# Minibinder variants against a CBS domain-containing protein

The target is a CBS domain-containing protein from Bacillales.

Target sequence: MAKTLKDIMSTDIVTVTLEEHIYGIALKMKEHDTGFIPVVEGRKLIGVVTDRDLVVRGYAEKHSGSTSVTEVMTKDIQTVTPDTTVDEAAKLMAKDQIRRLPVVENGELVGVVAIGDLAVRSSYEDEAGQALSEISENHATQNL

Starting binder sequence: GDEELQRQLDEHARRLAESPEGRRAALAFIVEEAQRQGDPEAFDRISERFGDAYRREMARRAQ

Structure prediction before any mutation:
């Protein structure tokens, strides 16, 4: 049986709203030990902000800690659904060099899946392992 | 002191310039130092000093 993201996704999601600022995002990333925070309005996914966004778009562009999340977030984001299979998600992550995917259902954020979650699960571990080895941490496109 | 802080910022900037694996560590260090200093402008000062160090490292490595 093909396993789906509903079975493995994280539903305890650290999020921010459009009212948040760079310093508050940095605090949440440290406090929750995450480099990936969805930006939501209600339950609707608006964008994502990553530790890369804070470095590249925040610090390197001399934005202050009071700069709005909208100045550093990514709005054109790849998403999946709870019915997406683990195999499909692993292939998508490998293809696009993505480490985290928001899981959206009916326009609403319902979970997040990380490539590490895929690597722990049974028969798809080989595909996730290949995705991990194919993602260049030094060279390729910066991932979410 | 201030010289030690700058050495740590420079080290984090250097490691991040070498690979993306240093992003979380650098971010955590900046936040922790801002919390330690405690004043409302600390984050901006520290992040600006880090940003300057990072830009210098990226420029150096592009040669």
């Amino acid at each position: 049986m093909a396993k789906t993201l509903k079975d493995i996704m994280s539903t305890d999601i650290v999020t921010v709203t459009l009212e948040e600022h760079i310093y508050g995002i940095a605090l949440k990333m440290k406090e929750h030990d995450t480099g990936f925070i969805p930006v939501v309005e209600g339950r609707k996914l608006i964008g994502v902000v990553t530790d890369r966004d804070l470095v590249v778009r925040g610090y390197a562009e001399k934005h202050s800690g009071s700069t709005s999340v909208t100045e550093v977030m990514t709005k054109d984001i790849q998403t999946v659904t709870p019915d997406t299979t683990v195999d499909e998600a692993a292939k998508l992550m490998a293809k696009d060099q993505i480490r985290r995917l928001p899981v959206v259902e009916n326009g609403e954020l319902v979970g997040v899946v990380a490539i590490g979650d895929l690597a722990v699960r049974s028969s798809y571990e080989d595909e996730a392992g290949q995705a991990l080895s194919e993602i260049s941490e030094n060279h390729a496109t910066q991932n979410l | 002191g201030d010289e030690e802080l700058q050495r740590q910022l420079d080290e984090h900037a250097r490691r991040l310039a070498e690979s993306p694996e240093g992003r979380r560590a650098a971010l955590a260090f900046i936040v922790e130092e801002a919390q330690r200093q405690g004043d409302p402008e600390a984050f901006d000062r520290i992040s600006e000093r880090f940003g300057d160090a990072y830009r210098r490292e990226m420029a150096r490595r592009a040669q």

All structures and changes in binding described here are computational predictions, not laboratory measurements.

## 1. V31I

Binder V31, in helix 2, rests against target A26, L27 and K30. The predicted consequence of V31I for complex formation is a loss. The mutant has no reliable pose, so contacts cannot explain the cost of one extra carbon in this background. The starting design remains the incumbent, the best design so far.

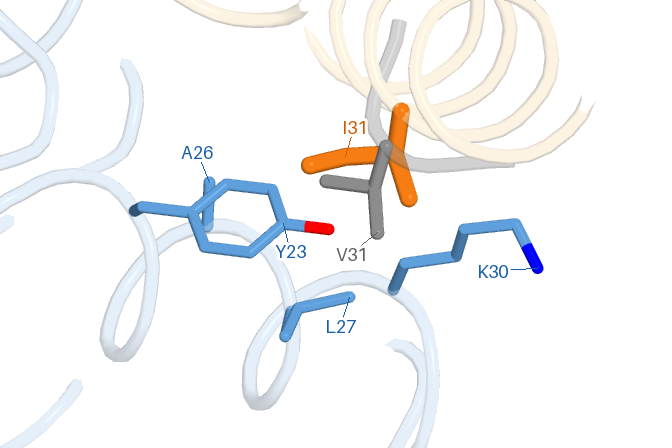
V31I beside target Y23, A26, L27 and K30, with the old side chain gray, the new one orange and target residues blue. These views use one predicted model apiece and draw its polar contacts as dashes; some don't hold up in repeat predictions, and the text doesn't count them.

## 2. R55N

Binder R55, in helix 3, hydrogen-bonds to the backbone of target Y59 and A60 and lies against the positively charged K62. For the R55N variant, predicted affinity improves greatly. N55 touches A60 and keeps that backbone bond, while binder L27 gains contact with target V55. The shorter, neutral amide probably relieves repulsion from K62. This mutant becomes the incumbent.

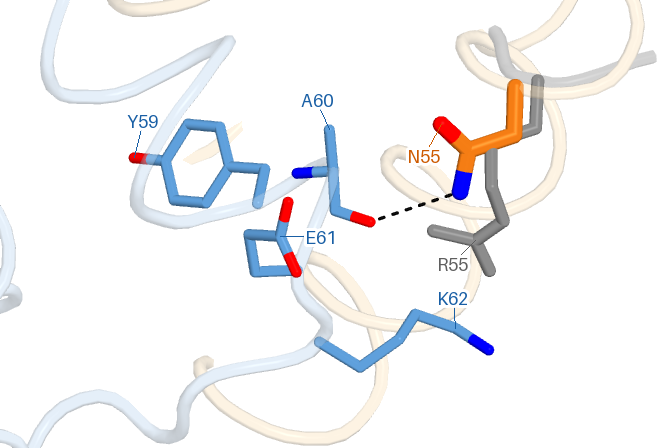
R55N with target Y59, A60, E61 and K62.

## 3. R23Y, D44E, D52E

In binder helix 2, R23 contacts target D51, R52 and V55, forming a salt bridge with D51. In helix 3, D44 meets target S64 and the G65 backbone, and D52 pairs with target K62. After these mutations, predicted affinity is lower. The tyrosine and E44 keep their predecessors' neighbors, but both salt bridges vanish, a plausible cause of the decline. The incumbent stays.

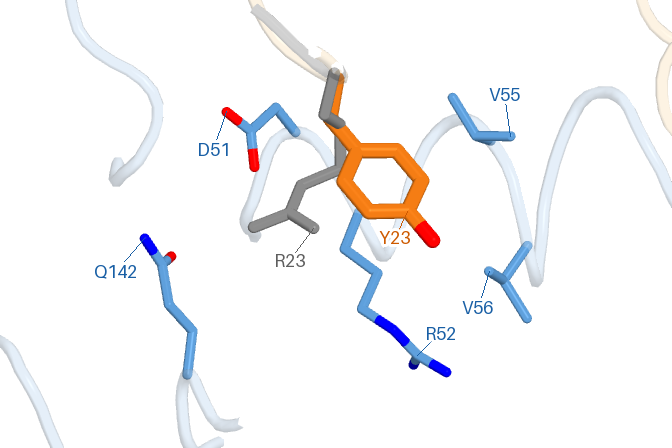
R23Y with target D51, R52 and V55.

## 4. R23S, E32L, D44K

Binder R23 pairs with target D51, E32 in helix 2 touches target K30, and D44 bonds to the target G65 backbone. If the binder takes on these mutations, its engagement is expected to be severely impaired. No dependable pose emerges. Losing the D51 salt bridge and two acids near target lysines may contribute, but the effects cannot be separated. None is kept.

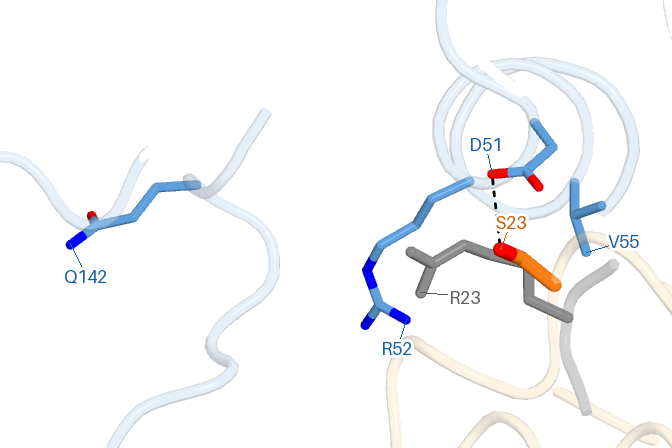
R23S with target D51, R52 and V55.

## 5. R23P

Proline alone replaces binder R23, which lies against target D51, R52 and V55. One would expect this variant to bind more weakly than the incumbent. P23 still touches D51 and R52 but loses V55 and the salt bridge, which likely explains the cost. Target V55 also trades contact with binder L27 for binder F50. The incumbent is retained.

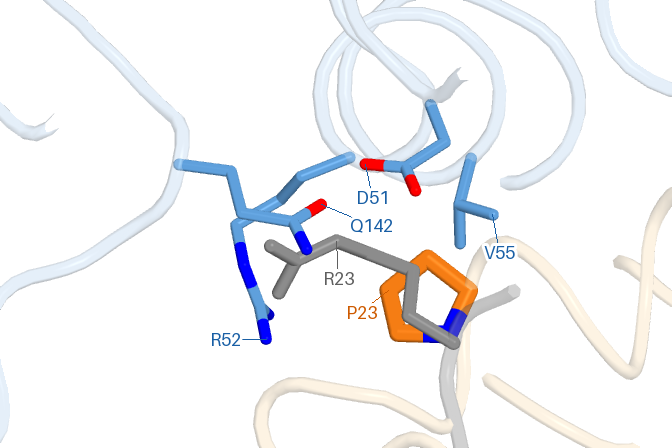
R23P with target D51, R52 and V55.

## 6. S47N, E48T, D52L

Along binder helix 3, S47 touches target Y59, while E48 contacts target K62 and D52 forms a salt bridge with it. With these mutations, predicted binding goes down sharply. The complex cannot be modelled with confidence. Removing both acids beside K62 could be responsible, as could crowding at Y59. The mutant is set aside.

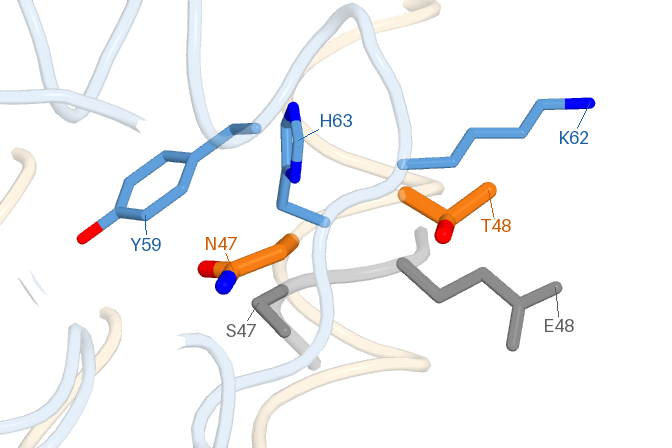
S47N and E48T with target Y59, K62 and H63.

## 7. S19E, R24K, G51Y

Binder R24, in helix 2, binds both the side chain and backbone of target D33 and touches T34 and D51. Binder loop residue S19 has no stable contact, and G51 in helix 3 grazes target Y59. The predicted consequence for complex formation is a large loss. No pose is reliable. Lysine may fail to reproduce arginine's hydrogen bonds, or tyrosine may not fit where glycine sits. The incumbent stands.

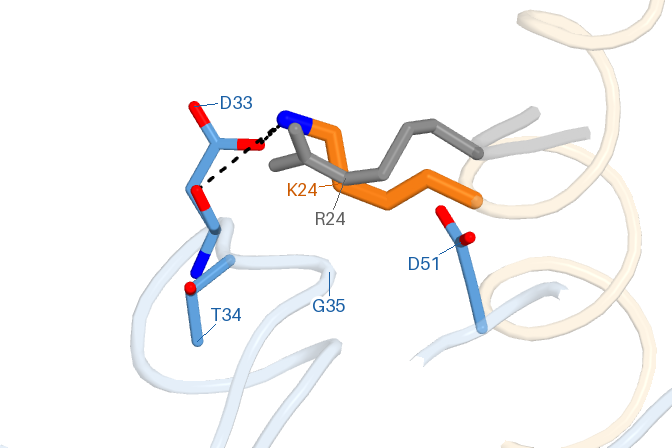
R24K with target D33, T34, G35 and D51.

## 8. E18D, E32P, F43Y

Binder F43, in helix 3, nestles among target I22, Y23, A26, Y59 and G65. Binder E32 touches target K30, while E18 in helix 1 has no consistent partner. For this variant, predicted affinity declines steeply. The binder's placement is uncertain. Proline may disrupt helix 2, and a hydroxyl may suit the largely nonpolar pocket around position 43 poorly. Nothing is carried forward.

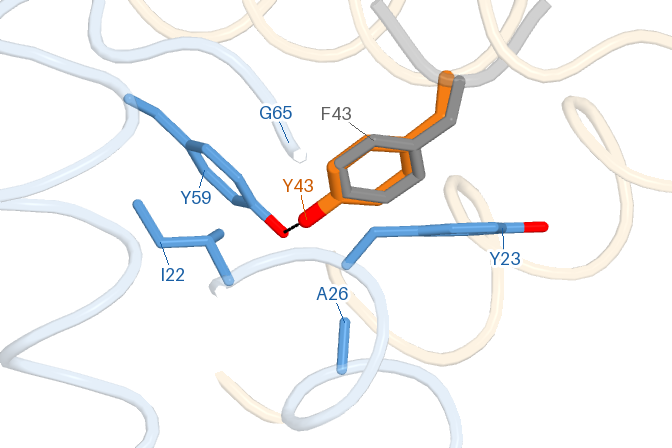
F43Y with target I22, Y23, A26, Y59 and G65.

## 9. R23P, L27V, A28R

In binder helix 2, R23 pairs with target D51, L27 contacts target D51, L54, V55 and Y59, and A28 only brushes target K30. After these mutations, predicted affinity is higher.

R28 forms a salt bridge with target D33 and bonds to the K30 backbone, while V27 sits against target A26, M29, D51 and L54. New hydrogen bonds also link binder Q35 to K30 and the binder R24 backbone to D51. Because R23P alone is unfavorable, the gain probably involves the new arginine, the valine's altered packing, or both. All three mutations enter the incumbent.

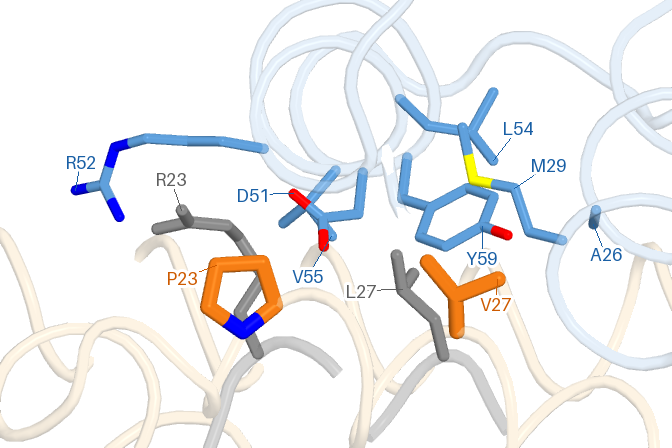
L27V and R23P with target A26, M29, D51, R52, L54, V55 and Y59.

## 10. A17E, F43M, D44S

Binder A17, in helix 1, makes no lasting contact, F43 occupies the pocket by target Y23 and Y59, and D44 bonds to the target G65 backbone. With these mutations, engagement is predicted to be roughly preserved. E17 gains a salt bridge with target R52, and binder S47 bonds to the Y59 backbone. However, M43 loses target I22 and A26, and S44 loses the G65 bond. Gains and losses may cancel. The incumbent is unchanged.

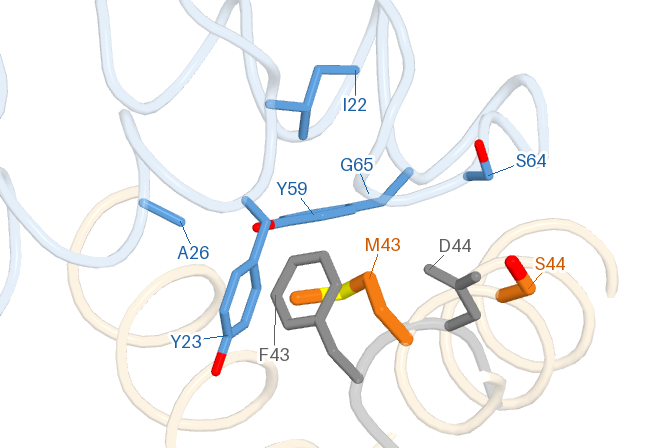
F43M and D44S with target I22, Y23, A26, Y59, S64 and G65.

## 11. E32Y, Y54H, R61M

Binder E32 touches target K30. In helix 3, Y54 covers target V55, V56 and A60, while R61 has no stable contact. One would expect this variant to bind more weakly than the incumbent. H54 retains only A60, Y32 scarcely reaches K30, and binder R24 loses its bond to the target D33 backbone. Poorer coverage of the two valines by the smaller, more polar ring is one likely factor. The mutations are dropped.

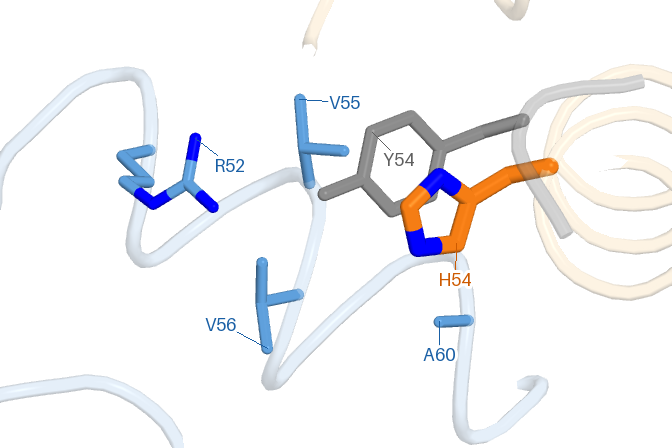
Y54H with target R52, V55, V56 and A60.

## 12. R24G, R28M, D52K

Binder R24 engages target D33, T34 and D51, R28 binds target K30 and D33, and D52 pairs with target K62. With these mutations, modelled binding falls markedly. G24 keeps only a backbone bond to D51, M28 merely leans on K30, and K52 has no steady partner. The loss probably reflects removing charge pairs at both ends of the interface. The incumbent remains.

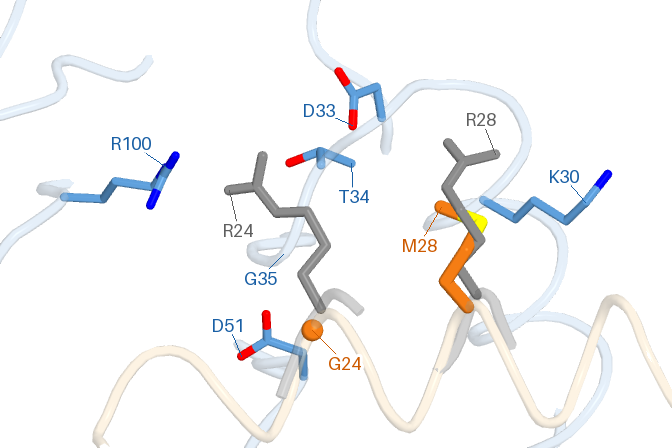
R24G and R28M with target K30, D33, T34, D51 and R100.

## 13. I30M, F43Y, F50R

Binder I30 in helix 2 and F43 and F50 in helix 3 all contact target Y59, and F50 also meets target V55. The predicted consequence for complex formation is a large loss. All three replacements still touch Y59, and Y43 hydrogen-bonds to it, but Y43 loses target A26 and R50 loses V55. One new hydrogen bond may not repay the cost of placing polar groups in a hydrophobic cluster. The mutant is not adopted.

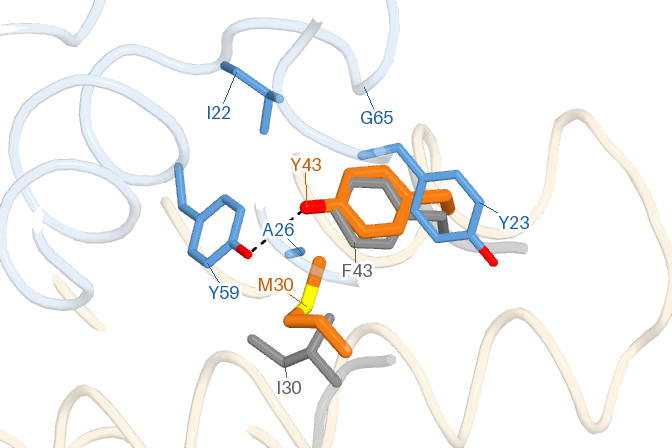
F43Y and I30M with target I22, Y23, A26, Y59 and G65.

## 14. E18H, P23D, Y54W

Binder P23 adjoins target D51 and R52, Y54 covers target V55, V56 and A60, and E18 makes no regular contact. For this variant, computed affinity declines greatly. H18 stays unengaged, D23 pairs with R52 but sits near the like-charged D51, and W54 retains only A60. Repulsion and lost valine packing plausibly outweigh the new salt bridge. The incumbent stays.

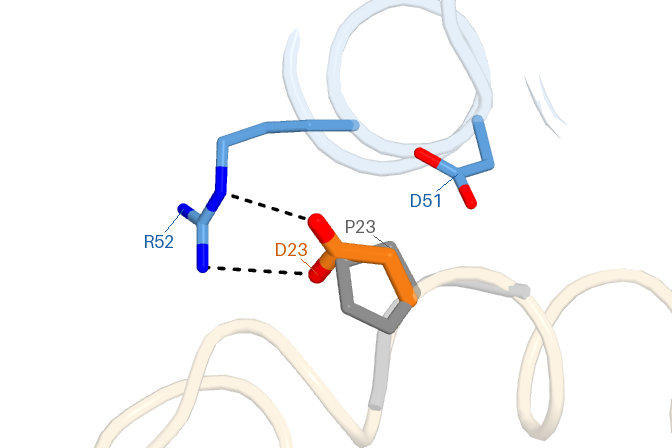
P23D with target D51 and R52.

## 15. L16A, V31I, M58L

Binder L16, in helix 1, touches target V55, V31 contacts target A26 and K30, and M58 in helix 3 has no stable target contact. After these mutations, predicted affinity is higher.

I31 reaches target Y23, L27 and K30, A16 only grazes target R52 and V55, and L58 remains unengaged. Extra hydrophobic reach at position 31 may help, yet V31I is unfavorable in mutant 1. Its effect may depend on the remodelled helix 2, or its companions may supply the gain. All three mutations are carried forward.

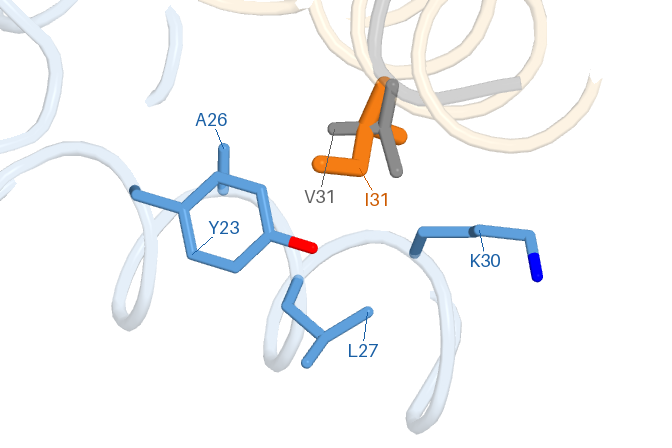
V31I with target Y23, A26, L27 and K30.

## 16. P20E, R28Y, I31W

Binder loop residue P20 skims target R99, R28 binds target K30 and D33, and I31 contacts target Y23, L27 and K30. If the binder takes on these mutations, engagement is expected to stay about the same. E20 rests on R99, W31 adds target A26, and Y28 hydrogen-bonds to D33 and the backbone of target M29 and T34. Binder R24 trades D33 for a salt bridge with target D51. The new contacts may simply offset the two lost D33 salt bridges. The incumbent is kept.

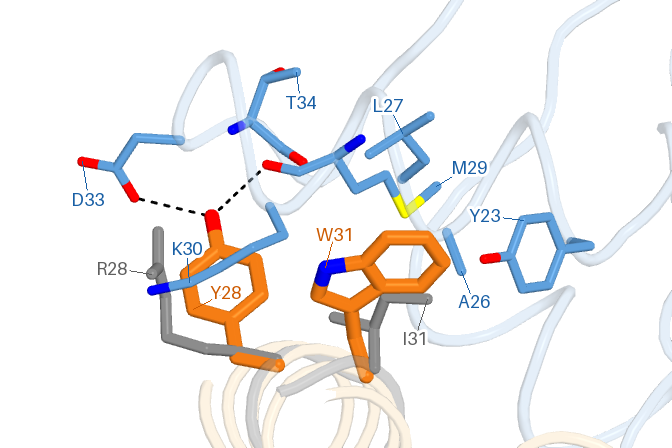
I31W and R28Y with target Y23, A26, L27, M29, K30, D33 and T34.

## 17. E32K, F43L, F50W

Binder E32 touches target K30, F43 fills the pocket by target Y23 and Y59, and F50 spans target V55 and Y59. One would expect this variant to bind far more weakly than the incumbent. W50 keeps both partners, but L43 retains only Y23, and K32 hardly meets K30. An underfilled pocket and a new positive charge near K30 are likely contributors. The mutant is discarded.

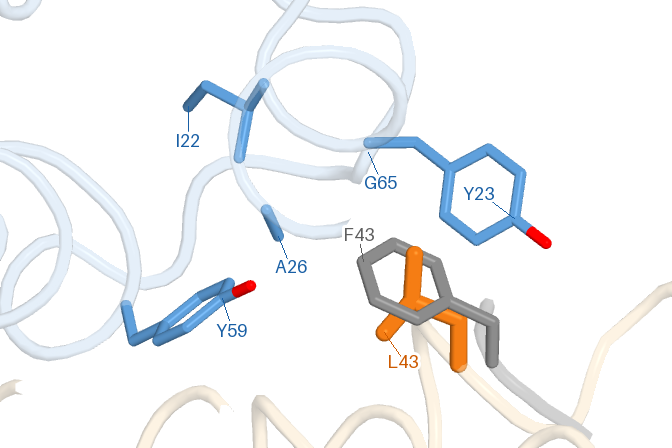
F43L with target I22, Y23, A26, Y59 and G65.

## What the target asks of a binder

Mutant 15 is the best design overall and is predicted to bind far better than the start. It carries L16A, R23P, L27V, A28R, V31I, R55N and M58L.

Final binder sequence: GDEELQRQLDEHARRAAESPEGPRAAVRFIIEEAQRQGDPEAFDRISERFGDAYNRELARRAQ

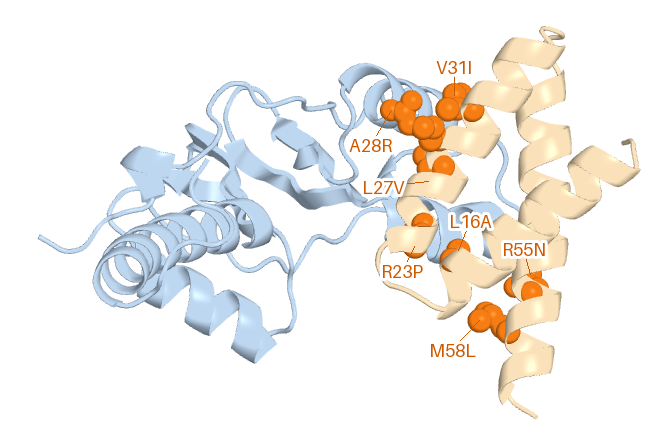
The final complex, with the target pale blue, the binder pale orange and side chains that differ from the start as orange spheres.

The predictions favor a hydrophobic center built from binder helices 2 and 3. F43 fills the pocket lined by target I22, Y23, A26 and Y59, and binder I30 and F50 also flank Y59. Binder Y54 covers target V55 and A60, while the aliphatic V27 and I31 lie along the target helix bearing A26 and K30.

Around this center, the predictions favor complementary polar groups. Binder R24 and R28 engage target D33, although a hydrogen-bonding tyrosine at 28 is tolerated in one combination. Binder E32 and Q35 meet target K30, and binder D52 pairs with target K62. The clearest single preference is for neutral asparagine over arginine at binder position 55, next to that same lysine.

The predictions disfavor positive charge near target K30 or K62, salt bridges removed without compensation, polar groups in the cluster around target Y59, and replacements that shed packing at binder position 43 or 54 with nothing gained elsewhere. Most of these preferences are inferred from combined mutations, and context matters: R23P and V31I each lower predicted binding alone, yet both appear in the best design.